# Substitutions in a minibinder against a bacterial Fe2OG dioxygenase

The starting design is a 63-residue minibinder that lies against its target with two helices, a strand and a loop. The target is a bacterial Fe2OG dioxygenase domain-containing protein, or possibly one domain of it. All structures and binding outcomes here are computed predictions, and none comes from an experiment.

Target sequence: MKDIPDLFSLHPRPVSIPLDNGMLNYYPAFLQPAECGQYTCQLKTEINWKQENLRIFGKSYLTPRLTAWYGDTGAAYSYSGLKLSPEPWTPVLIQLRDMIVAATGCSFNSVLLNWYRDGNDSMGWHADDEKELGVNPVIASLSLGQERDFRFRRKDNHRKVFKVKLANGSLLVMGGSIQHFWQHALLKSAAIKGERINLTFRMIMAVNVHGR

Starting design: DKEEKLEELRKEIEKINEEFKKKTGNSSSKITLDEDGELSNTGSNPLLLPRYEVIQFILDEIQ

Modelled complex:
Amino acid sequence: MKDIPDLFSLHPRPVSIPLDNGMLNYYPAFLQPAECGQYTCQLKTEINWKQENLRIFGKSYLTPRLTAWYGDTGAAYSYSGLKLSPEPWTPVLIQLRDMIVAATGCSFNSVLLNWYRDGNDSMGWHADDEKELGVNPVIASLSLGQERDFRFRRKDNHRKVFKVKLANGSLLVMGGSIQHFWQHALLKSAAIKGERINLTFRMIMAVNVHGR
Amino acid sequence: DKEEKLEELRKEIEKINEEFKKKTGNSSSKITLDEDGELSNTGSNPLLLPRYEVIQFILDEIQ
Repeated sequence: MKDIPDLFSLHPRPVSIPLDNGMLNYYPAFLQPAECGQYTCQLKTEINWKQENLRIFGKSYLTPRLTAWYGDTGAAYSYSGLKLSPEPWTPVLIQLRDMIVAATGCSFNSVLLNWYRDGNDSMGWHADDEKELGVNPVIASLSLGQERDFRFRRKDNHRKVFKVKLANGSLLVMGGSIQHFWQHALLKSAAIKGERINLTFRMIMAVNVHGR
Repeated sequence: DKEEKLEELRKEIEKINEEFKKKTGNSSSKITLDEDGELSNTGSNPLLLPRYEVIQFILDEIQ
């Protein structure tokens, strides 16, 4: 799949982006520009942003973006006595979630926020395929600020690559089998100077009922 | 020097993968470094993806 159709609508209806194995629906103008500015300002103020620090070879490394995680009380990961729990929803996150639910008909119990301060911030190749997300998760990715290239590559052939430009105020809905067959990334780009905040809405399923 | 650093990196990748598998029971998500020097990660798990990203940074410094 080499071509992305130039069929983006100016209305809030999605454009289906063709790919083998999976579904991509893109809303280029899900939010109006004024709304984007207001939400960006509000999220920068209200969200408890953190940057992870990892120790490898006795040295400390910062991850290449700021993050935050919000959601329902039960939307947690439990591993080997370690519990990773989201912060409770805020009014702004509920508002954005409800808009996305209304547009997609899908339910979400969590949101992962990523703040890319400029083009040196990134997110490496991965798929949202852990068991806590279910087999064919529907994942809604809302973008605020600087347009960035969001790349997809096949797991079975990394040379099969395409990209989607995630514009300010856009929503990308990933579904079907896409997480089984494709990886995605937001690669570094030195030419990009603007910041981007991404909100990734997901349904995290309860997979551990031990301990109660 | 490069060869030694790459060997240490491959050992660290193996350690990360084994710890992830032990903690989560998940054997399908892992970090791989192929013969062409391409690093890949098959999952978004919060215990694996940030480590993949740091490993990629270290690999870029070696190469």

Both binder helices meet a hydrophobic patch formed by the target's Leu54, Ile56, Phe57 and Tyr61. The first contributes Glu8, Leu9 and Glu12, and the second Arg51, Val54, Phe57 and Ile58. The loop preceding the second helix rests against target Tyr77, Tyr79 and the stretch around Ala127. Salt bridges join binder Glu38 to target Arg153 and binder Glu53 to target Arg65. Every substitution below is in the binder.

## Trial 1: p.Asn41Gln and p.Pro46Val

Together, p.Asn41Gln and p.Pro46Val are predicted to be neutral, so the starting design stays. In the binder's strand, residue 41 exchanges a backbone hydrogen bond to target Gln183 for backbone pairing with target Trp125 and Ala127. In the loop, valine touches target Trp69 where proline touched Tyr77, and binder Leu49 leaves target His126. The gains and losses may cancel.

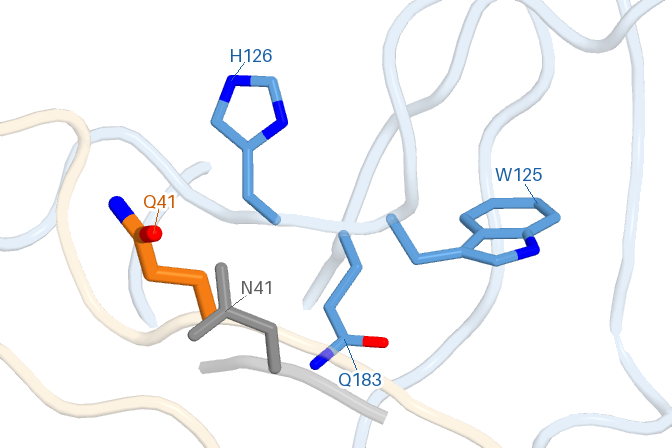
The p.Asn41Gln site, with the old side chain in gray, the new one in orange, and target Trp125, His126 and Gln183 in blue. In every panel, a dashed line is a polar contact in that particular model; the text counts only contacts that most of the models share.

## Trial 2: p.Glu12Tyr and p.Ile55Trp

The combination of p.Glu12Tyr and p.Ile55Trp is predicted to be strongly deleterious and is discarded. Beforehand, binder Glu12 lies against target Ile56 and Phe57, while binder Ile55 grazes that same isoleucine. The variant cannot be placed on the target with confidence, so its contacts are unknown. Two large rings may overcrowd the patch, but neither is tested alone.

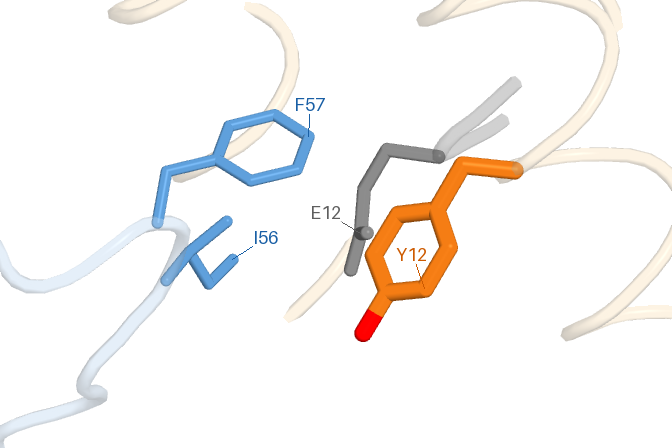
The p.Glu12Tyr site with target Ile56 and Phe57.

## Trial 3: p.Glu14Lys and p.Tyr52Phe

With p.Glu14Lys and p.Tyr52Phe, the binder outperforms the starting design in silico and becomes the best design so far. Binder residue 14 has no lasting target contact in either form. Phe52 sits against target Gly124 and Trp125 as tyrosine did, suggesting that the hydroxyl is dispensable. Backbone hydrogen bonds also appear from binder Asn41 and Gly43 to target Trp125 and Ala127, respectively. Neither substitution can take sole credit.

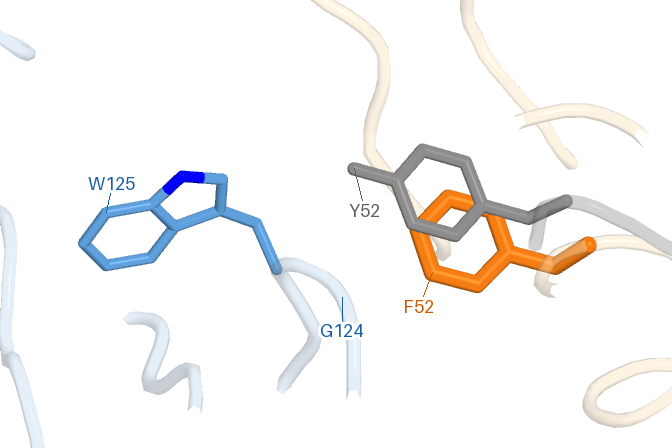
Target Gly124 and Trp125 beside p.Tyr52Phe.

## Trial 4: p.Leu47Met, p.Phe52Ile and p.Ile58Ala

Introducing p.Leu47Met, p.Phe52Ile and p.Ile58Ala is predicted to impair binding, and none is kept. Met47 retains leucine's contacts with target Leu82 and Leu84 but loses Tyr79. Ile52 has no steady partner where the ring met target Gly124 and Trp125. Ala58 only brushes target Ile56 and Tyr61 and no longer reaches Phe57. The lost packing probably outweighs the gains, which include a salt bridge from binder Glu61 to target Lys59.

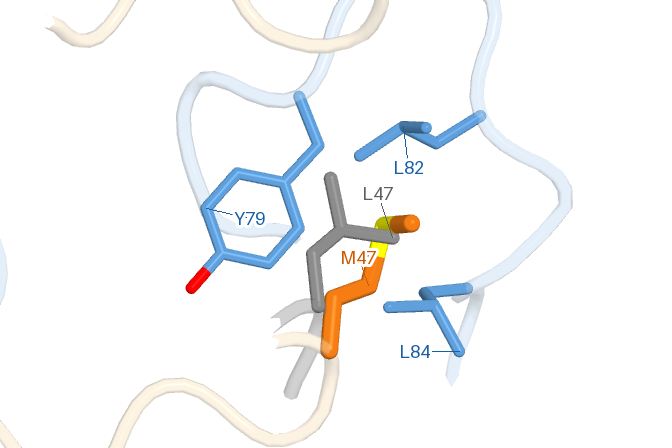
The p.Leu47Met site with target Tyr79, Leu82 and Leu84.

## Trial 5: p.Gln56Arg

On its own, p.Gln56Arg underperforms by a wide margin in silico and is dropped. This position in the second helix makes no persistent target contact as either glutamine or arginine. Binder Glu38 loses its hydrogen bond to target His158, but the contacts do not account for so large an effect.

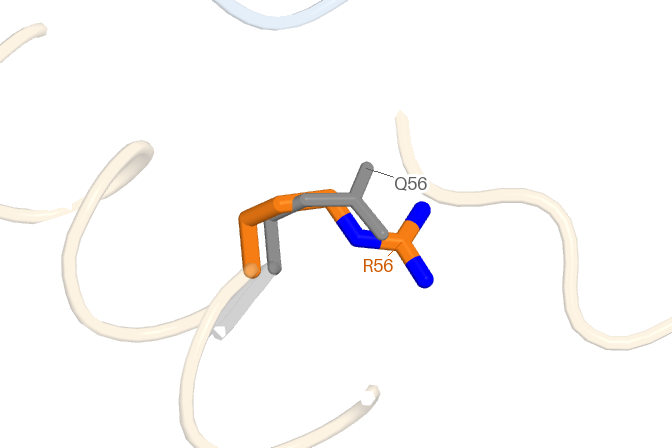
The p.Gln56Arg site, with no target residue near enough to draw.

## Trial 6: p.Ile58Trp

The substitution p.Ile58Trp is predicted to be deleterious, so isoleucine stays. Tryptophan keeps contact with target Phe57 and Tyr61 and adds a hydrogen bond to the latter, but gives up Ile56. Binder Glu8 also loses target Phe57, and binder Phe52 loses target Trp125. A compact, branched side chain seems to fit this patch better than a broad ring.

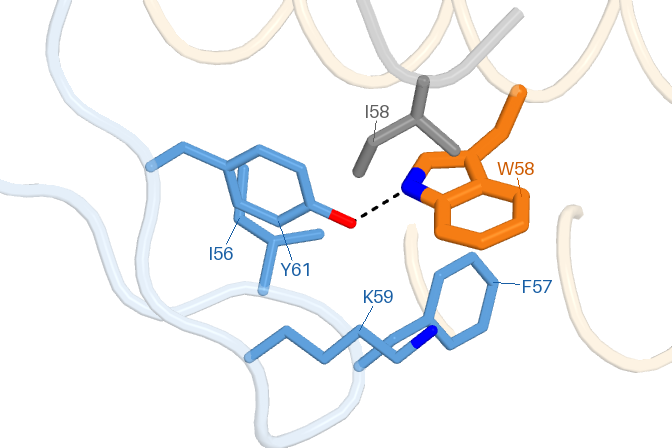
Target Ile56, Phe57, Lys59 and Tyr61 around p.Ile58Trp.

## Trial 7: p.Asn41Leu

The substitution p.Asn41Leu is predicted to improve binding and is carried forward. Asparagine's backbone pairs with target Trp125; leucine's pairs with Ala127 as well, and its side chain leans on target His126. Covering the histidine ring with a nonpolar group may steady the strand pairing, apparently enough to offset binder Leu47 losing target Tyr79.

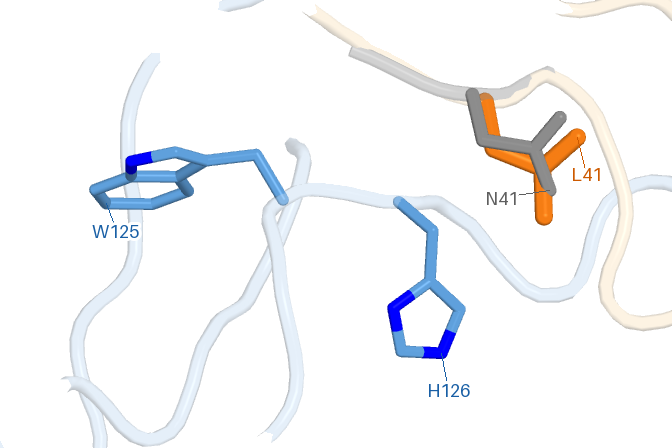
The p.Asn41Leu site with target Trp125 and His126.

## Trial 8: p.Lys21Glu, p.Leu41Lys and p.Ile58Phe

A variant carrying p.Lys21Glu, p.Leu41Lys and p.Ile58Phe greatly underperforms the best design so far in silico and is set aside. Binder residue 21 has no stable target contact with either charge. Lys41 preserves the backbone pairing but loses target His126, while Phe58 meets the same partners as isoleucine. Hydrogen bonds from binder Ser44 to target Arg202 and binder Glu53 to target Gly124 disappear. A new salt bridge between binder Asp60 and target Lys188 does not appear to compensate.

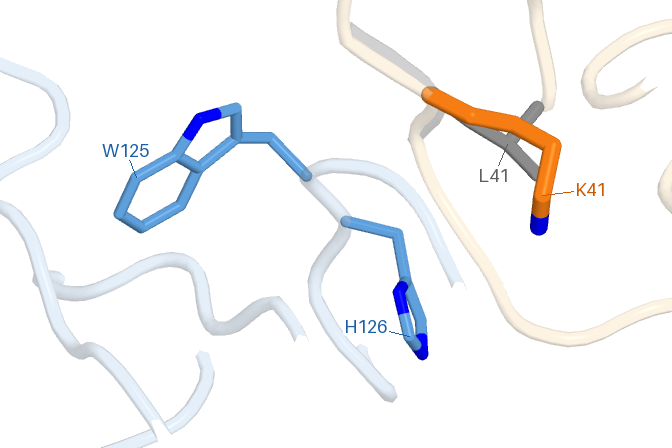
Target Trp125 and His126 near p.Leu41Lys.

## Trial 9: p.Ser40Lys

Alone, p.Ser40Lys is predicted to impair binding severely, and serine is retained. Ser40 hydrogen-bonds to target Gln183, whereas lysine finds no regular partner. Its neighbours in the strand suffer too: Glu38 loses its salt bridge to target Arg153, and Leu41 its backbone pairing with target Trp125 and Ala127. A long, positive side chain probably cannot be accommodated here without dislodging the strand.

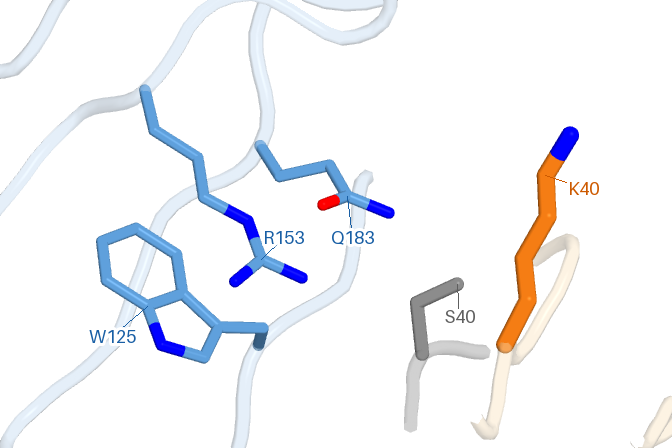
The p.Ser40Lys site with target Trp125, Arg153 and Gln183.

## Trial 10: p.Ser28Asp

The predicted effect of p.Ser28Asp is neutral, and it is not adopted. Serine at this loop position has no consistent target contact, while aspartate forms a salt bridge with target Lys131. Meanwhile, binder Ser40 loses its hydrogen bond to target Gln183. The two may balance, and surface salt bridges often add little because water competes for both charges.

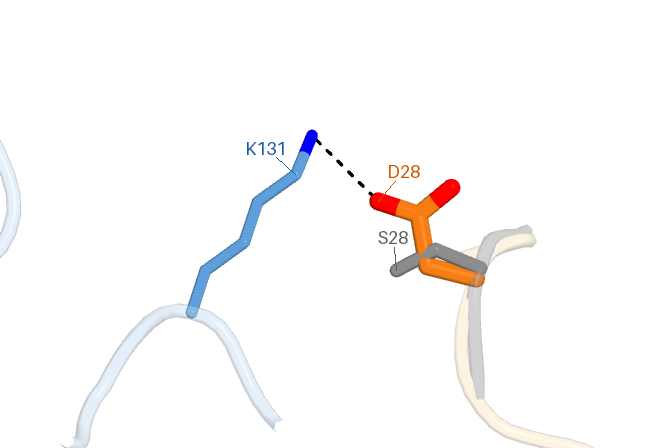
Target Lys131 beside p.Ser28Asp.

## Trial 11: p.Thr42Ser

The substitution p.Thr42Ser is predicted to be beneficial and joins the best design so far. It removes a methyl group from the strand and keeps the hydroxyl. Both residues only skim target Ala127 and Asp129, and binder Glu8 loses its contact with target Phe57. The contacts leave this gain unexplained.

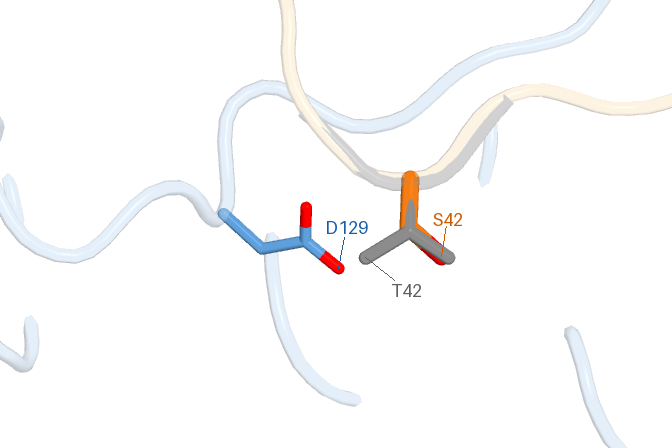
The p.Thr42Ser site with target Asp129.

## Trial 12: p.Leu9Gly and p.Leu47Ala

Pairing p.Leu9Gly with p.Leu47Ala is predicted to be highly deleterious, so both leucines remain. Leu9 rests on target Phe57 and Leu47 on target Leu84, and their small replacements hardly reach those partners. Lost hydrophobic contact is a likely cause, and glycine may also destabilize the first helix. The two substitutions' shares cannot be separated.

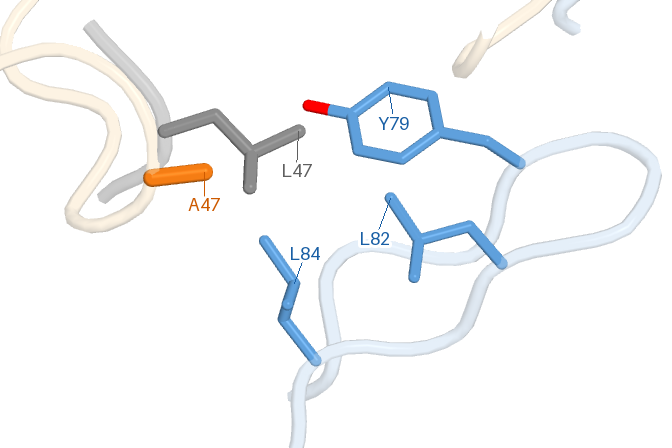
Target Tyr79, Leu82 and Leu84 around p.Leu47Ala.

## Trial 13: p.Asn26Asp, p.Leu49Met and p.Arg51Leu

With p.Asn26Asp, p.Leu49Met and p.Arg51Leu, the binder outperforms the best design so far in silico, and all three are kept. In the second helix, Leu49 only grazes target Arg65, whereas the flexible Met49 settles against target His126. Leu51 maintains arginine's contact with target Leu54 without bringing a charge to that nonpolar residue. In the loop, Asp26 puts a negative charge near target Glu132, which asparagine scarcely touched. That looks unfavorable, so the set may succeed despite it.

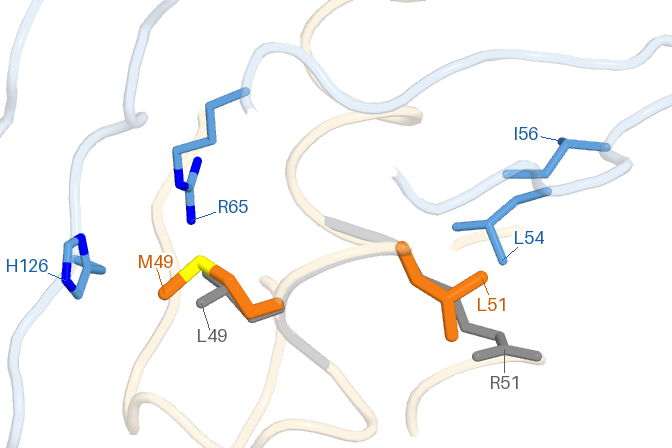
The p.Arg51Leu and p.Leu49Met sites with target Leu54, Ile56, Arg65 and His126.

## Trial 14: p.Thr24Ser

In silico, p.Thr24Ser performs about as well as the best design so far, which keeps its threonine. Either side chain in this first-helix position lies against target Tyr79, suggesting that the methyl group matters little. Added contacts, such as binder Phe20 with target Tyr79, bring no clear predicted benefit.

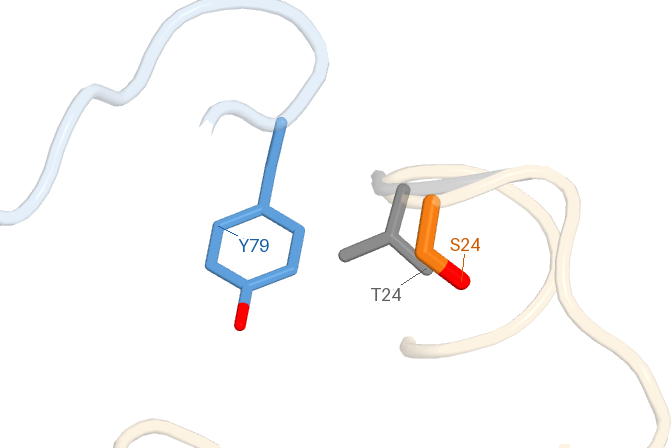
Target Tyr79 beside p.Thr24Ser.

## Trial 15: p.Leu41Met and p.Pro50Ile

Jointly, p.Leu41Met and p.Pro50Ile are predicted to impair binding greatly and are rejected. Met41 keeps the backbone pairing but loses target His126. Ile50 touches more than proline did, adding target Leu54 and Thr63 to Glu52, yet binder Pro46 leaves target Leu84 and binder Ile55 leaves target Ile56. The cost could come from the lost histidine contact, or from removing a proline that shapes the start of the second helix.

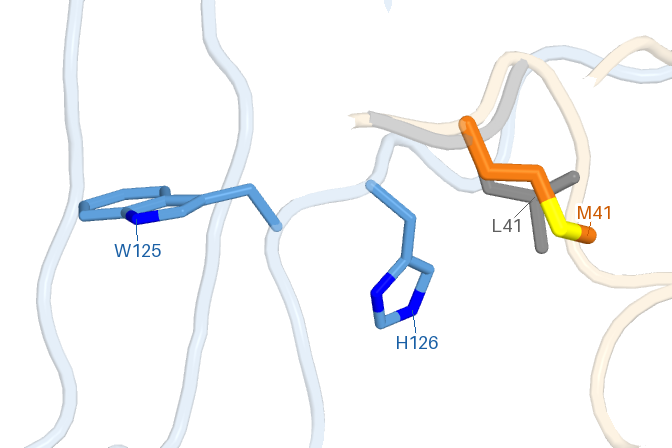
The p.Leu41Met site with target Trp125 and His126.

## Trial 16: p.Leu9Arg, p.Thr24Trp and p.Leu41Trp

The set p.Leu9Arg, p.Thr24Trp and p.Leu41Trp underperforms heavily in silico and is not retained. Arg9 loses leucine's hold on target Phe57, as does the binder's nearby Glu12. Both tryptophans keep the old contacts and extend them: Trp24 adds target Leu82 to Tyr79, and Trp41 adds target Gly124 to His126. Uncovering the target's Phe57 is a plausible cause, though strain from the bulky rings cannot be excluded.

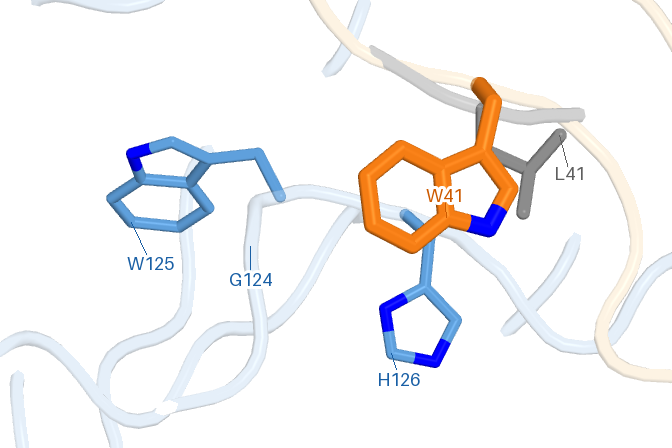
Target Gly124, Trp125 and His126 around p.Leu41Trp.

## The final design and what this target wants

The best design overall is that of trial 13, carrying p.Glu14Lys, p.Asn26Asp, p.Asn41Leu, p.Thr42Ser, p.Leu49Met, p.Arg51Leu and p.Tyr52Phe. It far outperforms the starting design in silico, and its interface is predicted with confidence.

Final sequence: DKEEKLEELRKEIKKINEEFKKKTGDSSSKITLDEDGELSLSGSNPLLMPLFEVIQFILDEIQ

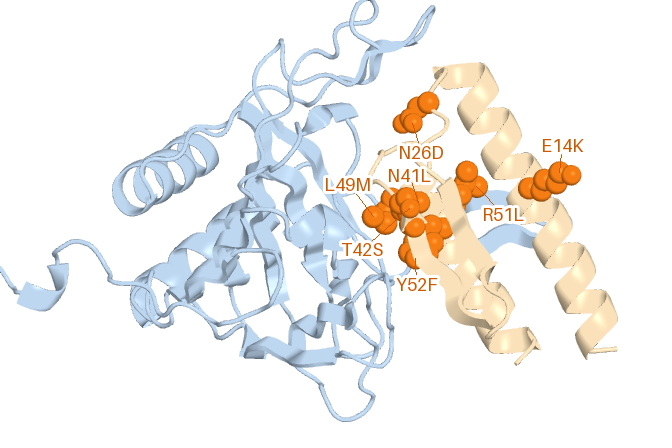
The final complex, with the target in pale blue, the binder in pale orange and side chains that differ from the start as orange spheres.

The predictions favor medium-sized aliphatic side chains on the target's hydrophobic surfaces: binder Leu9, Leu51, Val54 and Ile58 over target Leu54, Ile56, Phe57 and Tyr61, and binder Leu47 on target Leu84. They also favor a strand paired with target Trp125 and Ala127, with small polar serines at binder positions 40 and 42 and leucine between them against target His126. Binder Met49 shares that histidine, and an aromatic ring at binder position 52 covers target Gly124 and Trp125. The binder's Glu38, Ser44 and Glu53 supply polar anchors, although they, like its Val54, are never varied.

Single substitutions argue against lysine at binder position 40, arginine at 56 and tryptophan at 58. Combined ones, with less certain attribution, argue against shrinking the hydrophobic anchors, putting charge at binder positions 9 or 41, replacing Pro50, or adding large rings at both 12 and 55. Overall, the predictions favor preserving snug packing and backbone pairing over collecting extra contacts.